Antibody variants against a DUF7768 domain protein

The starting design is an antibody Fv that sits against a charged, mostly helical face of a DUF7768 domain-containing protein from Thermoanaerobacteraceae. All structures and binding effects here are computed, not measured. Residues are numbered sequentially along each chain.

The target, possibly one domain of the protein: MSKFVYICHPYSANPSANKVKFYKIFRFIKNNFKEVVPFSPVHAFGEFYDDRKEEDRREVLKLCTDVLKRCDEVWVFGNWQSSEGCRLEVKTAENEGIKVRFFNDEEVGL

The starting design: VH: QITLKESGPTLVKPTQTLTLTCTVSGFSLTSYEVHWIRQPPGKALEWLGVILLDGSTDYNAAFMSRLTITKDNSKNQVVLTMNNMDPVDTATYYCARLQPFWKRLDYWGQGTLVTVSS VL: DIQMTQSPSSLSASVGDRVTITCKASQDVLFYVAWYQQKPGKAPKLLIYDDSSRFTGVPDRFSGSGYGTDFTFTISSLQPEDIATYFCQQGFDIPTTFGQGTKLEIK

A model of the two together, with the target as the first chain:
């Protein structure tokens, strides 16, 4: 049975550069893990919502946390502590008892 | 050094219009928002509103019919105008800086007490 | 509007005591709660944001925790200079709203 994994990586501070990092993370997962279904919140919602609009930002935060709660694990990449979104996602996982796994940049190729 | 300072009248008569100016230093009004908050004596803080980076405004629905916020980026000033003042509007008025993308107020002015009485 | 209800409204404690203040939001605010200190006659000062992150220059005796609707602010070892009113703020929805405050006094 495939394991659903929420990908947690900083995005908003540098969207273009961080989107490239999501592709690298996906490739790393595909090459090193079998039967894992990675979920990228950036790719799922990024084209439909404008984070600079308060209403959109609030809705996206709720949608992402709802999806995260239904994932088997949260996998955390990059300098997540400097990112409000990542800190929220990690806090949500801890609150829900969802396993959090941290990866360093070198093992992923970031 | 980041600073904000409120200036304007400290005594206003009922029905008059209050104008307060927040003068900022150490940051740019093109990069950060300045919000207006008031605190009636002995009561909780009340958020009044903000002028956003793009020039649009958000006002608390409770005050929006009487409230206007403007800014001048080159003068480092944000101006609050509140019409039809009433004794219940007696409060300390603060301006405060909001860090981008978050609804928290990291730097506050010292505040100015505005008394509304005859 | 999201209402923030603080408890207790006032508190008296001794230097060195652990002090705990709670804040309840009327709706889910995720972790978007901030805590402020306000000394008499002075402006509020940000201490904690995003439920548990300490603002720059804030001593580590100040901490926060919580998620959703229930939030806690703690002073681990009360100091004489901590005499103030403390209040929470939700930063999730507009209008941003504040708790009524907790007045902290030293015995």
């Amino acid at each position: 049975m495939s394991k659903f994994v929420y990908i947690c990586h900083p995005y908003s501070a540098n969207p273009s550069a961080n989107k490239v990092k999501f592709y690298k993370i996906f490739r790393f997962i595909k090459n090193n893990f079998k039967e894992v279904v990675p979920f990228s919140p950036v790719h799922a919602f990024g084209e439909f919502y404008d984070d600079r609009k308060e209403e959109d930002r609030r809705e996206v935060l709720k949608l992402c946390t709802d999806v995260l709660k239904r994932c088997d694990e949260v996998w955390v990449f990059g300098n997540w502590q400097s990112s409000e979104g990542c800190r929220l996602e990690v806090k949500t996982a801890e609150n829900e008892g969802i396993k959090v796994r941290f990866f360093n940049d070198e093992e992923v190729g970031l | 050094q980041i600073t904000l300072k409120e200036s304007g009248p400290t005594l206003v008569k009922p029905t008059q219009t209050l104008t307060l100016t927040c003068t900022v230093s150490g940051f740019s009004l093109t990069s950060y928002e300045v919000h207006w908050i008031r605190q009636p004596p002995g009561k909780a803080l009340e958020w009044l509103g903000v002028i956003l980076l793009d020039g649009s405004t958000d006002y608390n629905a409770a005050f929006m019919s009487r409230l206007t916020i403007t800014k001048d980026n080159s003068k480092n000033q944000v101006v609050l105008t509140m019409n039809n003042m009433d004794p219940v509007d007696t409060a300390t008025y603060y301006c405060a800086r909001l860090q981008p993308f978050w609804k928290r107020l990291d730097y506050w002015g010292q505040g100015t007490l505005v008394t509304v009485s005859s | 509007d999201i209402q923030m209800t603080q408890s207790p409204s006032s508190l008296s404690a001794s230097v060195g005591d652990r002090v705990t203040i709670t804040c309840k939001a009327s709706q889910d605010v995720l972790f978007y709660v901030a805590w402020y200190q306000q000394k008499p006659g002075k402006a509020p000062k940000l201490l904690i944001y995003d439920d548990s992150s300490r603002f720059t220059g804030v001593p580590d005796r100040f901490s926060g925790s919580g998620y959703g609707t229930d939030f806690t602010f703690t002073i681990s070892s009360l100091q004489p200079e901590d005499i103030a009113t403390y209040f929470c703020q939700q930063g999730f929805d507009i209008p941003t709203t504040f708790g009524q405050g907790t007045k902290l006094e030293i015995k």

The light chain makes most of the contact. Its CDR-L1 loop gathers around target Leu88, while light Asp28, Asp50, Asp51 and Asp93 pair with target Lys62, Arg87, Lys91 and Arg58, respectively. The heavy chain's CDR-H3 loop reaches target Glu54, Arg57 and Glu84.

1. What does light Leu30→Asp + Tyr32→Arg + Phe92→Pro do? Leu30 rests on target Lys62 and Leu88, and Phe92, in CDR-L3, on target Arg58 and Lys62. Tyr32 covers target Leu61, Glu84 and Leu88, hydrogen bonding to the glutamate. Result: predicted binding is greatly reduced, and the starting design stays. The mutant cannot be placed reliably. Charges beside the target's leucines and a backbone-restricting proline are all plausible causes.

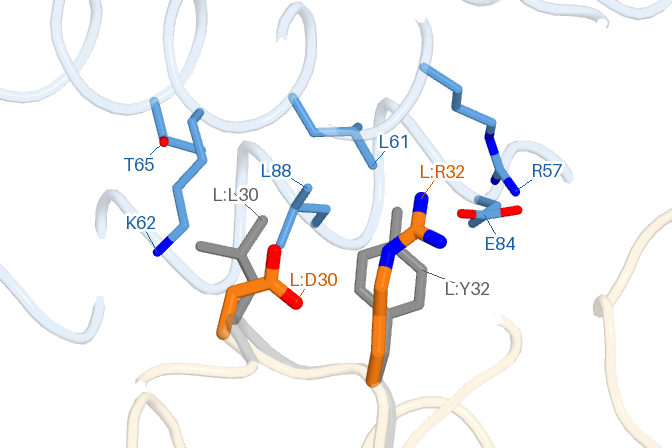
Light Tyr32→Arg + Leu30→Asp overlaid on the earlier pose near target Leu61, Lys62, Glu84 and Leu88, with old side chains gray, new ones orange and target residues blue. In every panel, a dashed line is a polar contact in that particular model; the discussion ignores those that don't recur across predictions.

2. How does heavy Trp102→Glu fare? This CDR-H3 tryptophan lies against target Glu84 and hydrogen bonds to it. Result: the mutant is a better predicted binder and becomes the best design so far. Glu102 only grazes target Glu84, while heavy Lys103 settles against the similarly charged target Arg57. These contacts do not readily explain the gain.

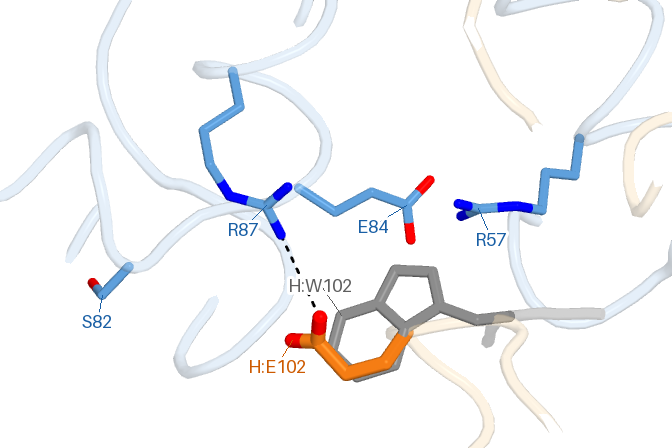
Heavy Trp102→Glu with target Arg57, Ser82, Glu84 and Arg87.

3. What follows from heavy Asp58→Lys + light Phe31→Asp? Asp58, in CDR-H2, hardly reaches target Glu54, whereas Phe31, in CDR-L1, lies across target Glu84, Arg87, Leu88 and Lys91. Result: the calculation strongly disfavors the pair, which is dropped. No dependable pose emerges. Aspartate may be poorly suited to covering target Leu88, though the heavy-chain charge reversal could also contribute.

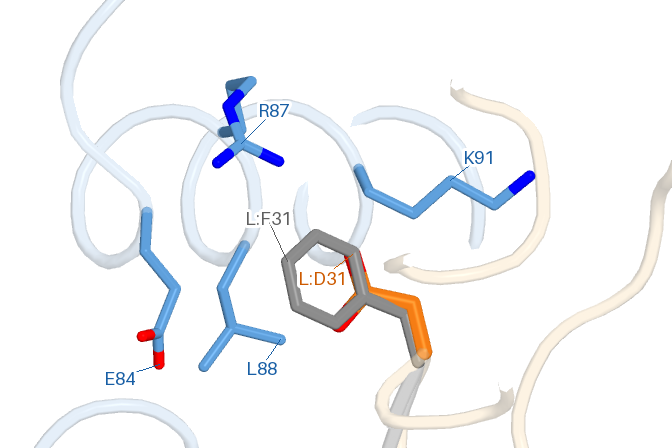
Light Phe31→Asp overlaid on the earlier pose near target Glu84, Arg87, Leu88 and Lys91.

4. What about heavy Leu52→Tyr + heavy Leu98→Arg + light Asp51→Ala? Neither leucine, in CDR-H2 and CDR-H3 respectively, has a lasting target contact. Asp51, in CDR-L2, forms a salt bridge with target Lys91. Result: predicted binding is reduced, so none is kept. Tyr52 meets target Glu54 and Arg98 pairs with it, but target Lys91 loses both its salt bridge and its hydrogen bond to the light Gly66 backbone. Those losses may outweigh the gains.

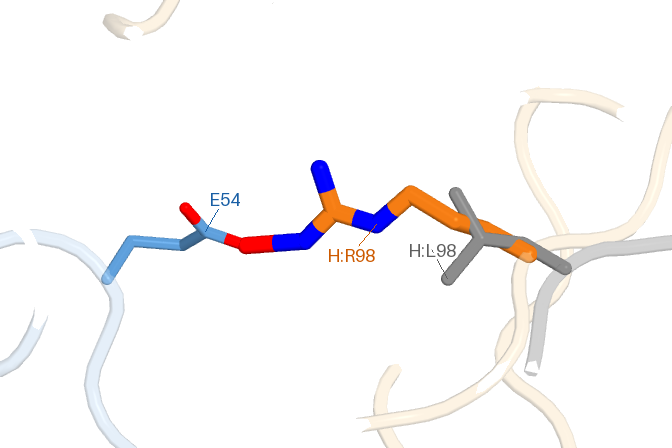
Heavy Leu98→Arg beside target Glu54.

5. How does heavy Leu98→Arg + light Phe31→Ile + light Ser53→Ile compare? Leu98 has no regular partner, Phe31 spans the target helix from Glu84 to Lys91, and Ser53, in CDR-L2, brushes target Arg87. Result: predicted binding is improved, and all three carry forward. Arg98 pairs with target Glu54, while heavy Lys103 switches its salt bridge from there to target Glu84. Ile31 still covers target Leu88 and Lys91, and Ile53 leans on target Arg87. Better charge pairing and packing may share the credit.

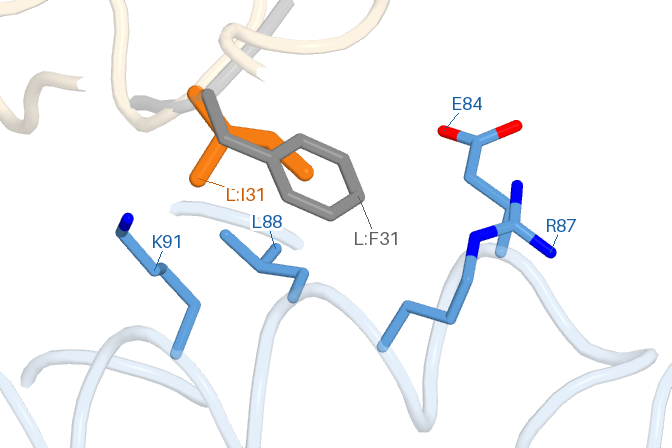
Light Phe31→Ile with target Glu84, Arg87, Leu88 and Lys91.

6. What does heavy Leu52→Tyr do alone? The leucine still makes no consistent target contact. Result: this is a poorer predicted binder, and leucine stays. Tyrosine again lies against target Glu54, which leaves the decline unexplained. An added contact need not be a useful one.

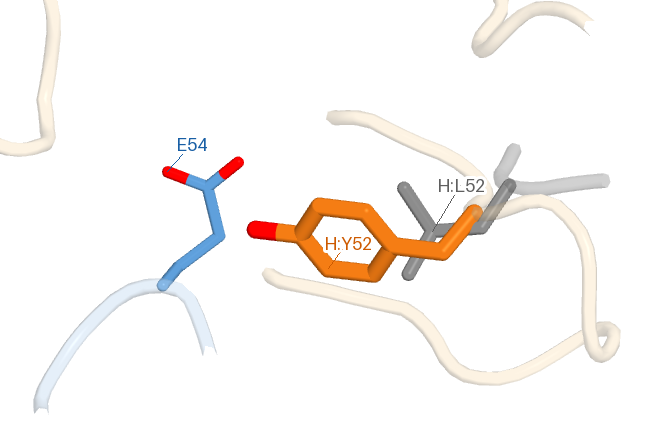
Heavy Leu52→Tyr beside target Glu54.

7. What happens with heavy Leu52→Tyr + Phe101→Asp + Lys103→Ser? Leu52 lacks a steady partner. In CDR-H3, Phe101 touches target Arg52, Glu54 and Arg57, and Lys103 pairs with target Glu84. Result: predicted binding is sharply reduced, and the mutant is set aside. Tyr52 skims target Glu54, Asp101 makes a backbone hydrogen bond with target Arg57, and Ser103 loses touch. Removing both ring packing and a salt bridge probably adds to the tyrosine's cost.

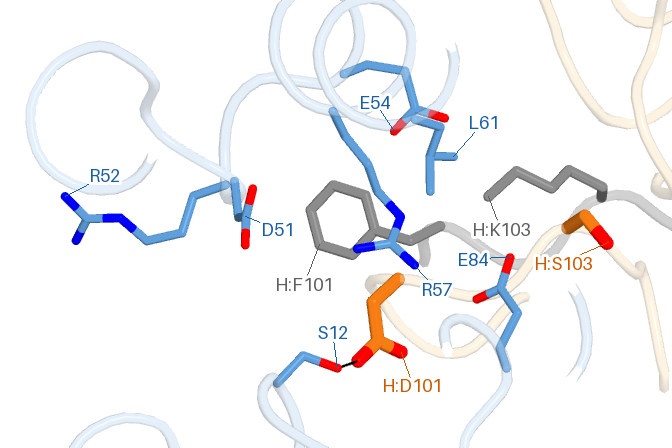
Heavy Phe101→Asp + Lys103→Ser with target Arg52, Glu54, Arg57 and Glu84.

8. What is the effect of heavy Glu33→Tyr + light Tyr32→Phe? Glu33, in CDR-H1, has no stable target contact. Tyr32 sits on target Leu61, Glu84 and Leu88, with a hydrogen bond to the glutamate. Result: the calculation favors the pair, making this the best design so far. Phe32 keeps the packing without the hydrogen bond, and Tyr33 lightly touches target Arg52 and Glu54. Heavy Phe101 leaves target Glu54 and gains target loop residues Ser12, Ala13 and Asp51. That shift may help, as may removing an acid near target Glu54, but the replacements' effects cannot be separated.

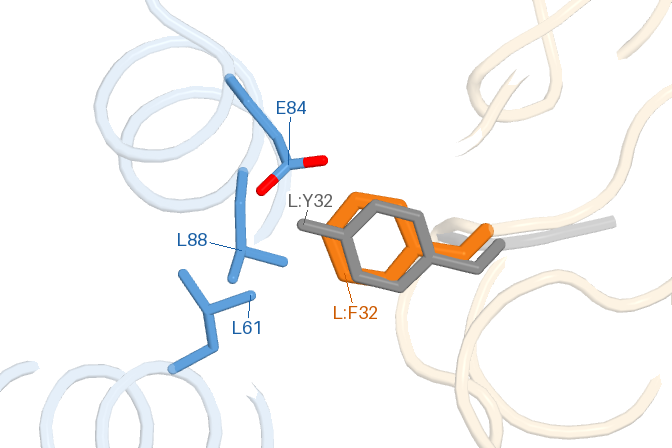
Light Tyr32→Phe with target Leu61, Glu84 and Leu88.

9. Where does heavy Tyr33→Trp + light Ile31→Glu + light Asp51→His lead? Tyr33 grazes target Arg52 and Glu54, Ile31 covers target Leu88 and Lys91, and Asp51 pairs with that lysine. Result: the mutant is a far poorer predicted binder and is discarded. Its pose is uncertain. A charge beside target Leu88, removal of the lysine's acidic partner or the bulkier ring could each be responsible.

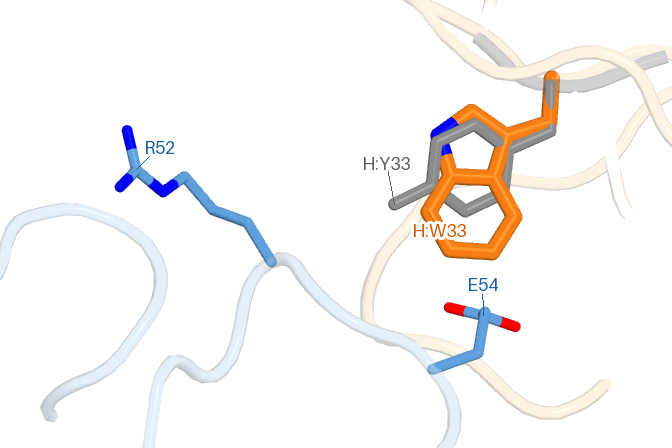
Heavy Tyr33→Trp overlaid on the earlier pose near target Arg52 and Glu54.

10. What comes of light Tyr49→Val? This framework tyrosine only just reaches target Arg87. Result: predicted binding is reduced, so tyrosine remains. Valine makes no lasting contact, and heavy Phe101 loses target Ala13. The tyrosine may support the binding loops indirectly.

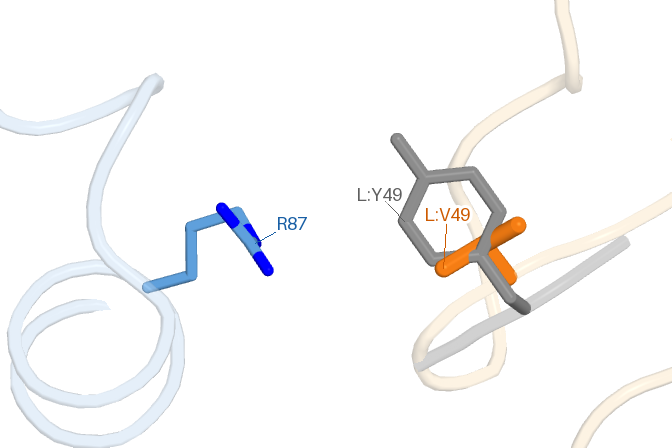
Light Tyr49→Val near target Arg87.

11. How does light Phe32→Val perform? The ring lies over target Leu61, Glu84 and Leu88. Result: it is strongly disfavored by the calculation, and phenylalanine stays. Valine reaches neither leucine and scarcely meets the glutamate, while heavy Lys103 swings from target Glu84 back to Glu54. Being hydrophobic seems insufficient here without the ring's reach.

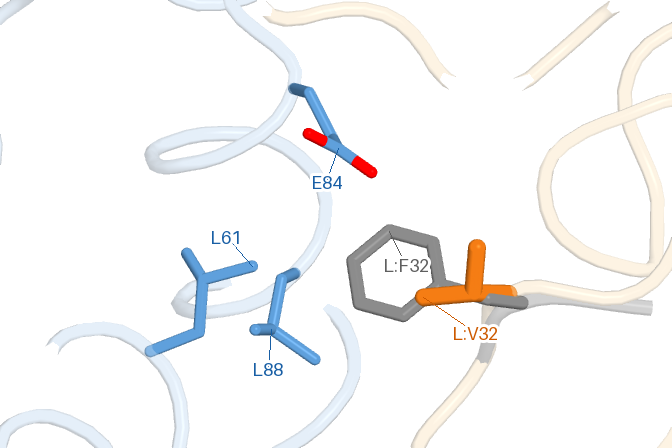
Light Phe32→Val with target Leu61, Glu84 and Leu88.

12. What does the charge reversal heavy Glu102→Arg do? In the best design so far, Glu102 forms a salt bridge with target Arg87 while sitting near the acidic target Glu84. Result: predicted binding is greatly reduced, and glutamate is retained. Arginine makes only glancing contact with target Glu84, and heavy Phe101 loses target Ser12, Ala13 and Asp51. The missing salt bridge and a disturbed CDR-H3 are the likely costs.

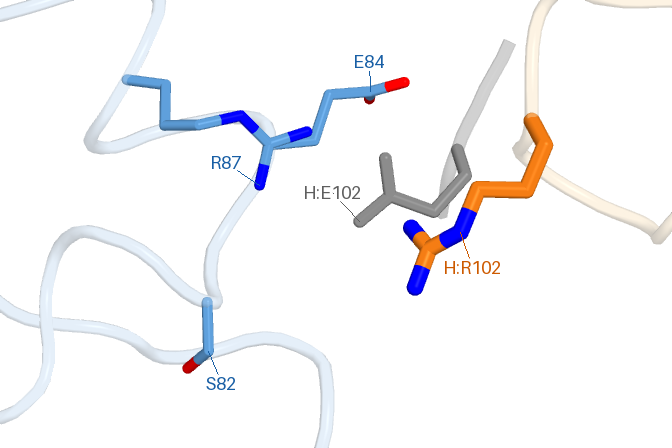
Heavy Glu102→Arg with target Ser82, Glu84 and Arg87.

13. What about heavy Phe101→Gly? The ring nestles against target Ser12, Ala13, Asp51 and Arg57. Result: the mutant is a poorer predicted binder and is not kept. Glycine gives up that packing and merely brushes target Glu84. It may also make the loop more flexible.

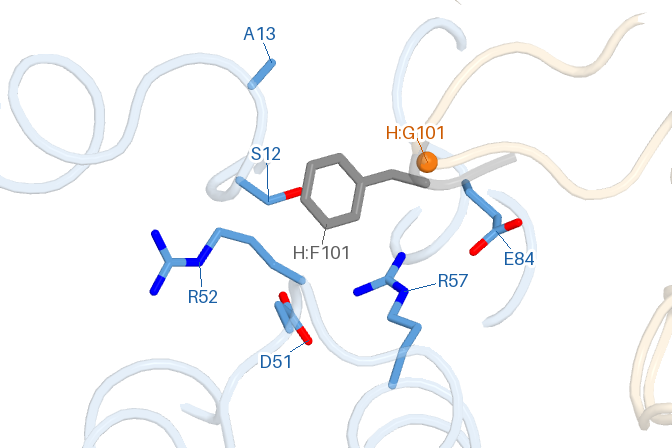
Heavy Phe101→Gly with target Ser12, Ala13, Asp51, Arg57 and Glu84.

14. How does light Phe92→Asp fare? The ring rests against target Arg58. Result: the calculation disfavors it, leaving phenylalanine in place. Aspartate keeps the contact, adds a backbone hydrogen bond and forms salt bridges with target Arg58 and Lys62, so contacts alone do not explain the loss. Perhaps the new pairs fail to repay the cost of stripping water from the charges.

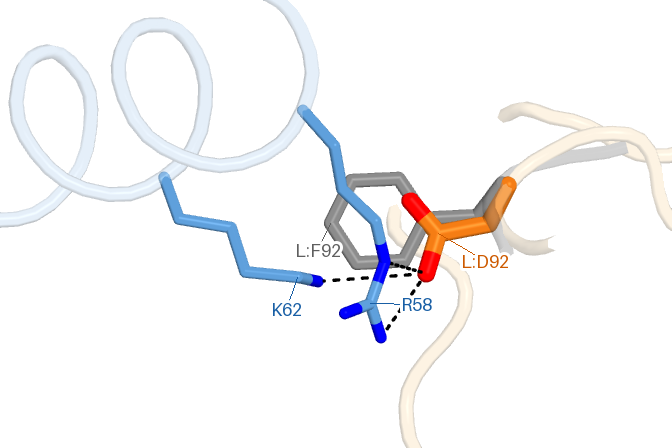
Light Phe92→Asp with target Arg58 and Lys62.

15. What happens with heavy Phe101→Gly + Lys103→Ser? Phe101 touches target Ser12, Ala13, Asp51 and Arg57. Lys103 holds target Glu84 through packing, a salt bridge and a backbone hydrogen bond. Result: predicted binding is much reduced, and both are dropped. Gly101 again just grazes target Glu84, while Ser103 hydrogen bonds to it. The fall exceeds that from glycine alone, suggesting that serine's hydrogen bonds cannot replace lysine's charge and length.

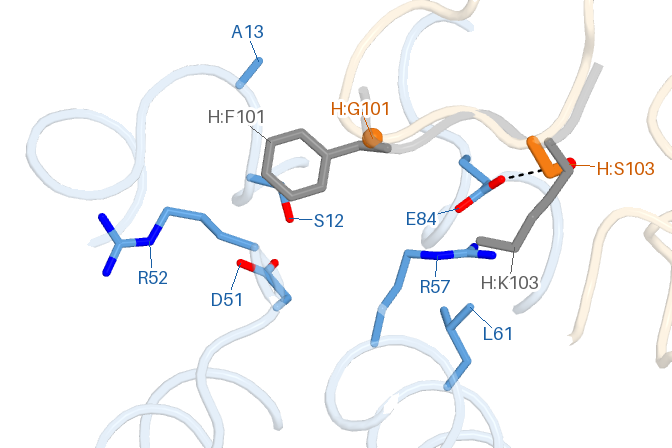
Heavy Phe101→Gly + Lys103→Ser with target Ser12, Ala13, Asp51, Arg57 and Glu84.

16. What follows from heavy Arg98→His + heavy Phe101→Asn + light Asp51→Trp? Arg98 pairs with target Glu54, Phe101 lies between the target's loops and its Arg57, and light Asp51 pairs with target Lys91. Result: this is a much poorer predicted binder and is set aside. His98 hardly meets target Glu54, Asn101 keeps only target Ser12, and Trp51 leans on target Lys91 without pairing charges. Lost salt bridges and lost packing probably both contribute.

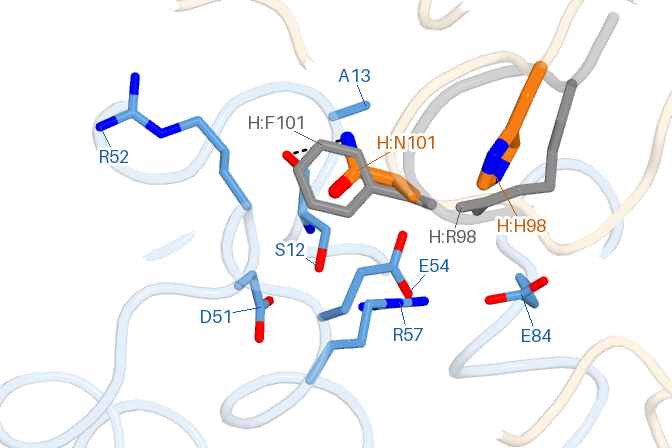
Heavy Phe101→Asn + Arg98→His with target Ser12, Ala13, Asp51, Glu54 and Arg57.

The best design overall is mutant 8, a far better predicted binder than the start, with a confidently modelled interface. It carries heavy Glu33→Tyr + Leu98→Arg + Trp102→Glu and light Phe31→Ile + Tyr32→Phe + Ser53→Ile.

Its sequence: VH: QITLKESGPTLVKPTQTLTLTCTVSGFSLTSYYVHWIRQPPGKALEWLGVILLDGSTDYNAAFMSRLTITKDNSKNQVVLTMNNMDPVDTATYYCARRQPFEKRLDYWGQGTLVTVSS VL: DIQMTQSPSSLSASVGDRVTITCKASQDVLIFVAWYQQKPGKAPKLLIYDDSIRFTGVPDRFSGSGYGTDFTFTISSLQPEDIATYFCQQGFDIPTTFGQGTKLEIK

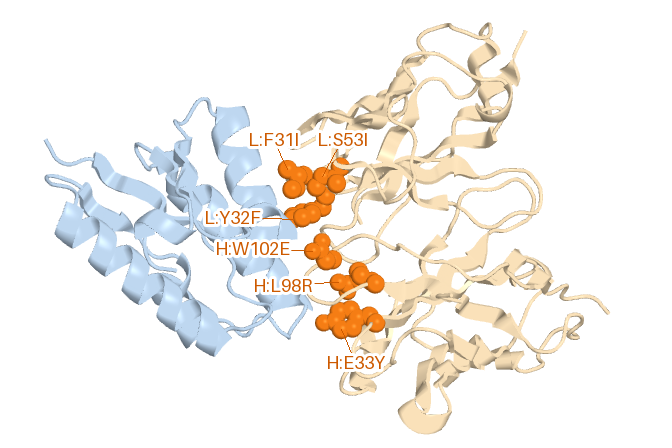
The whole final complex, with the target pale blue, the binder pale orange and side chains that differ from the start as orange spheres.

Against this target, the predictions favor a hydrophobic center surrounded by matched charges. Light Leu30, Ile31 and Phe32 cover target Leu88, and light position 32 does best with a ring that also reaches target Leu61, with no apparent need for a hydroxyl. Rings are also preferred at heavy 101, against the target's loops, at light 92, against target Arg58, and at light 49 in the framework.

The favored design pairs basic heavy Arg98 and Lys103 with target Glu54 and Glu84. Acidic heavy Glu102 and light Asp50 meet target Arg87, light Asp51 meets target Lys91, and light Asp93 meets target Arg58. Light Tyr67 extends the interface to target Thr92 and Asn95, although it, like light Asp50 and Asp93, is never varied.

The predictions argue against shrinking the preferred rings, or placing arginine at heavy 102 or tyrosine at heavy 52. On evidence from combined replacements only, they also discourage charges at light 30 to 32 and removing the charges at heavy 98, heavy 103 and light 51. Even beside the target's basic residues, trading a ring for new salt bridges can reduce predicted binding.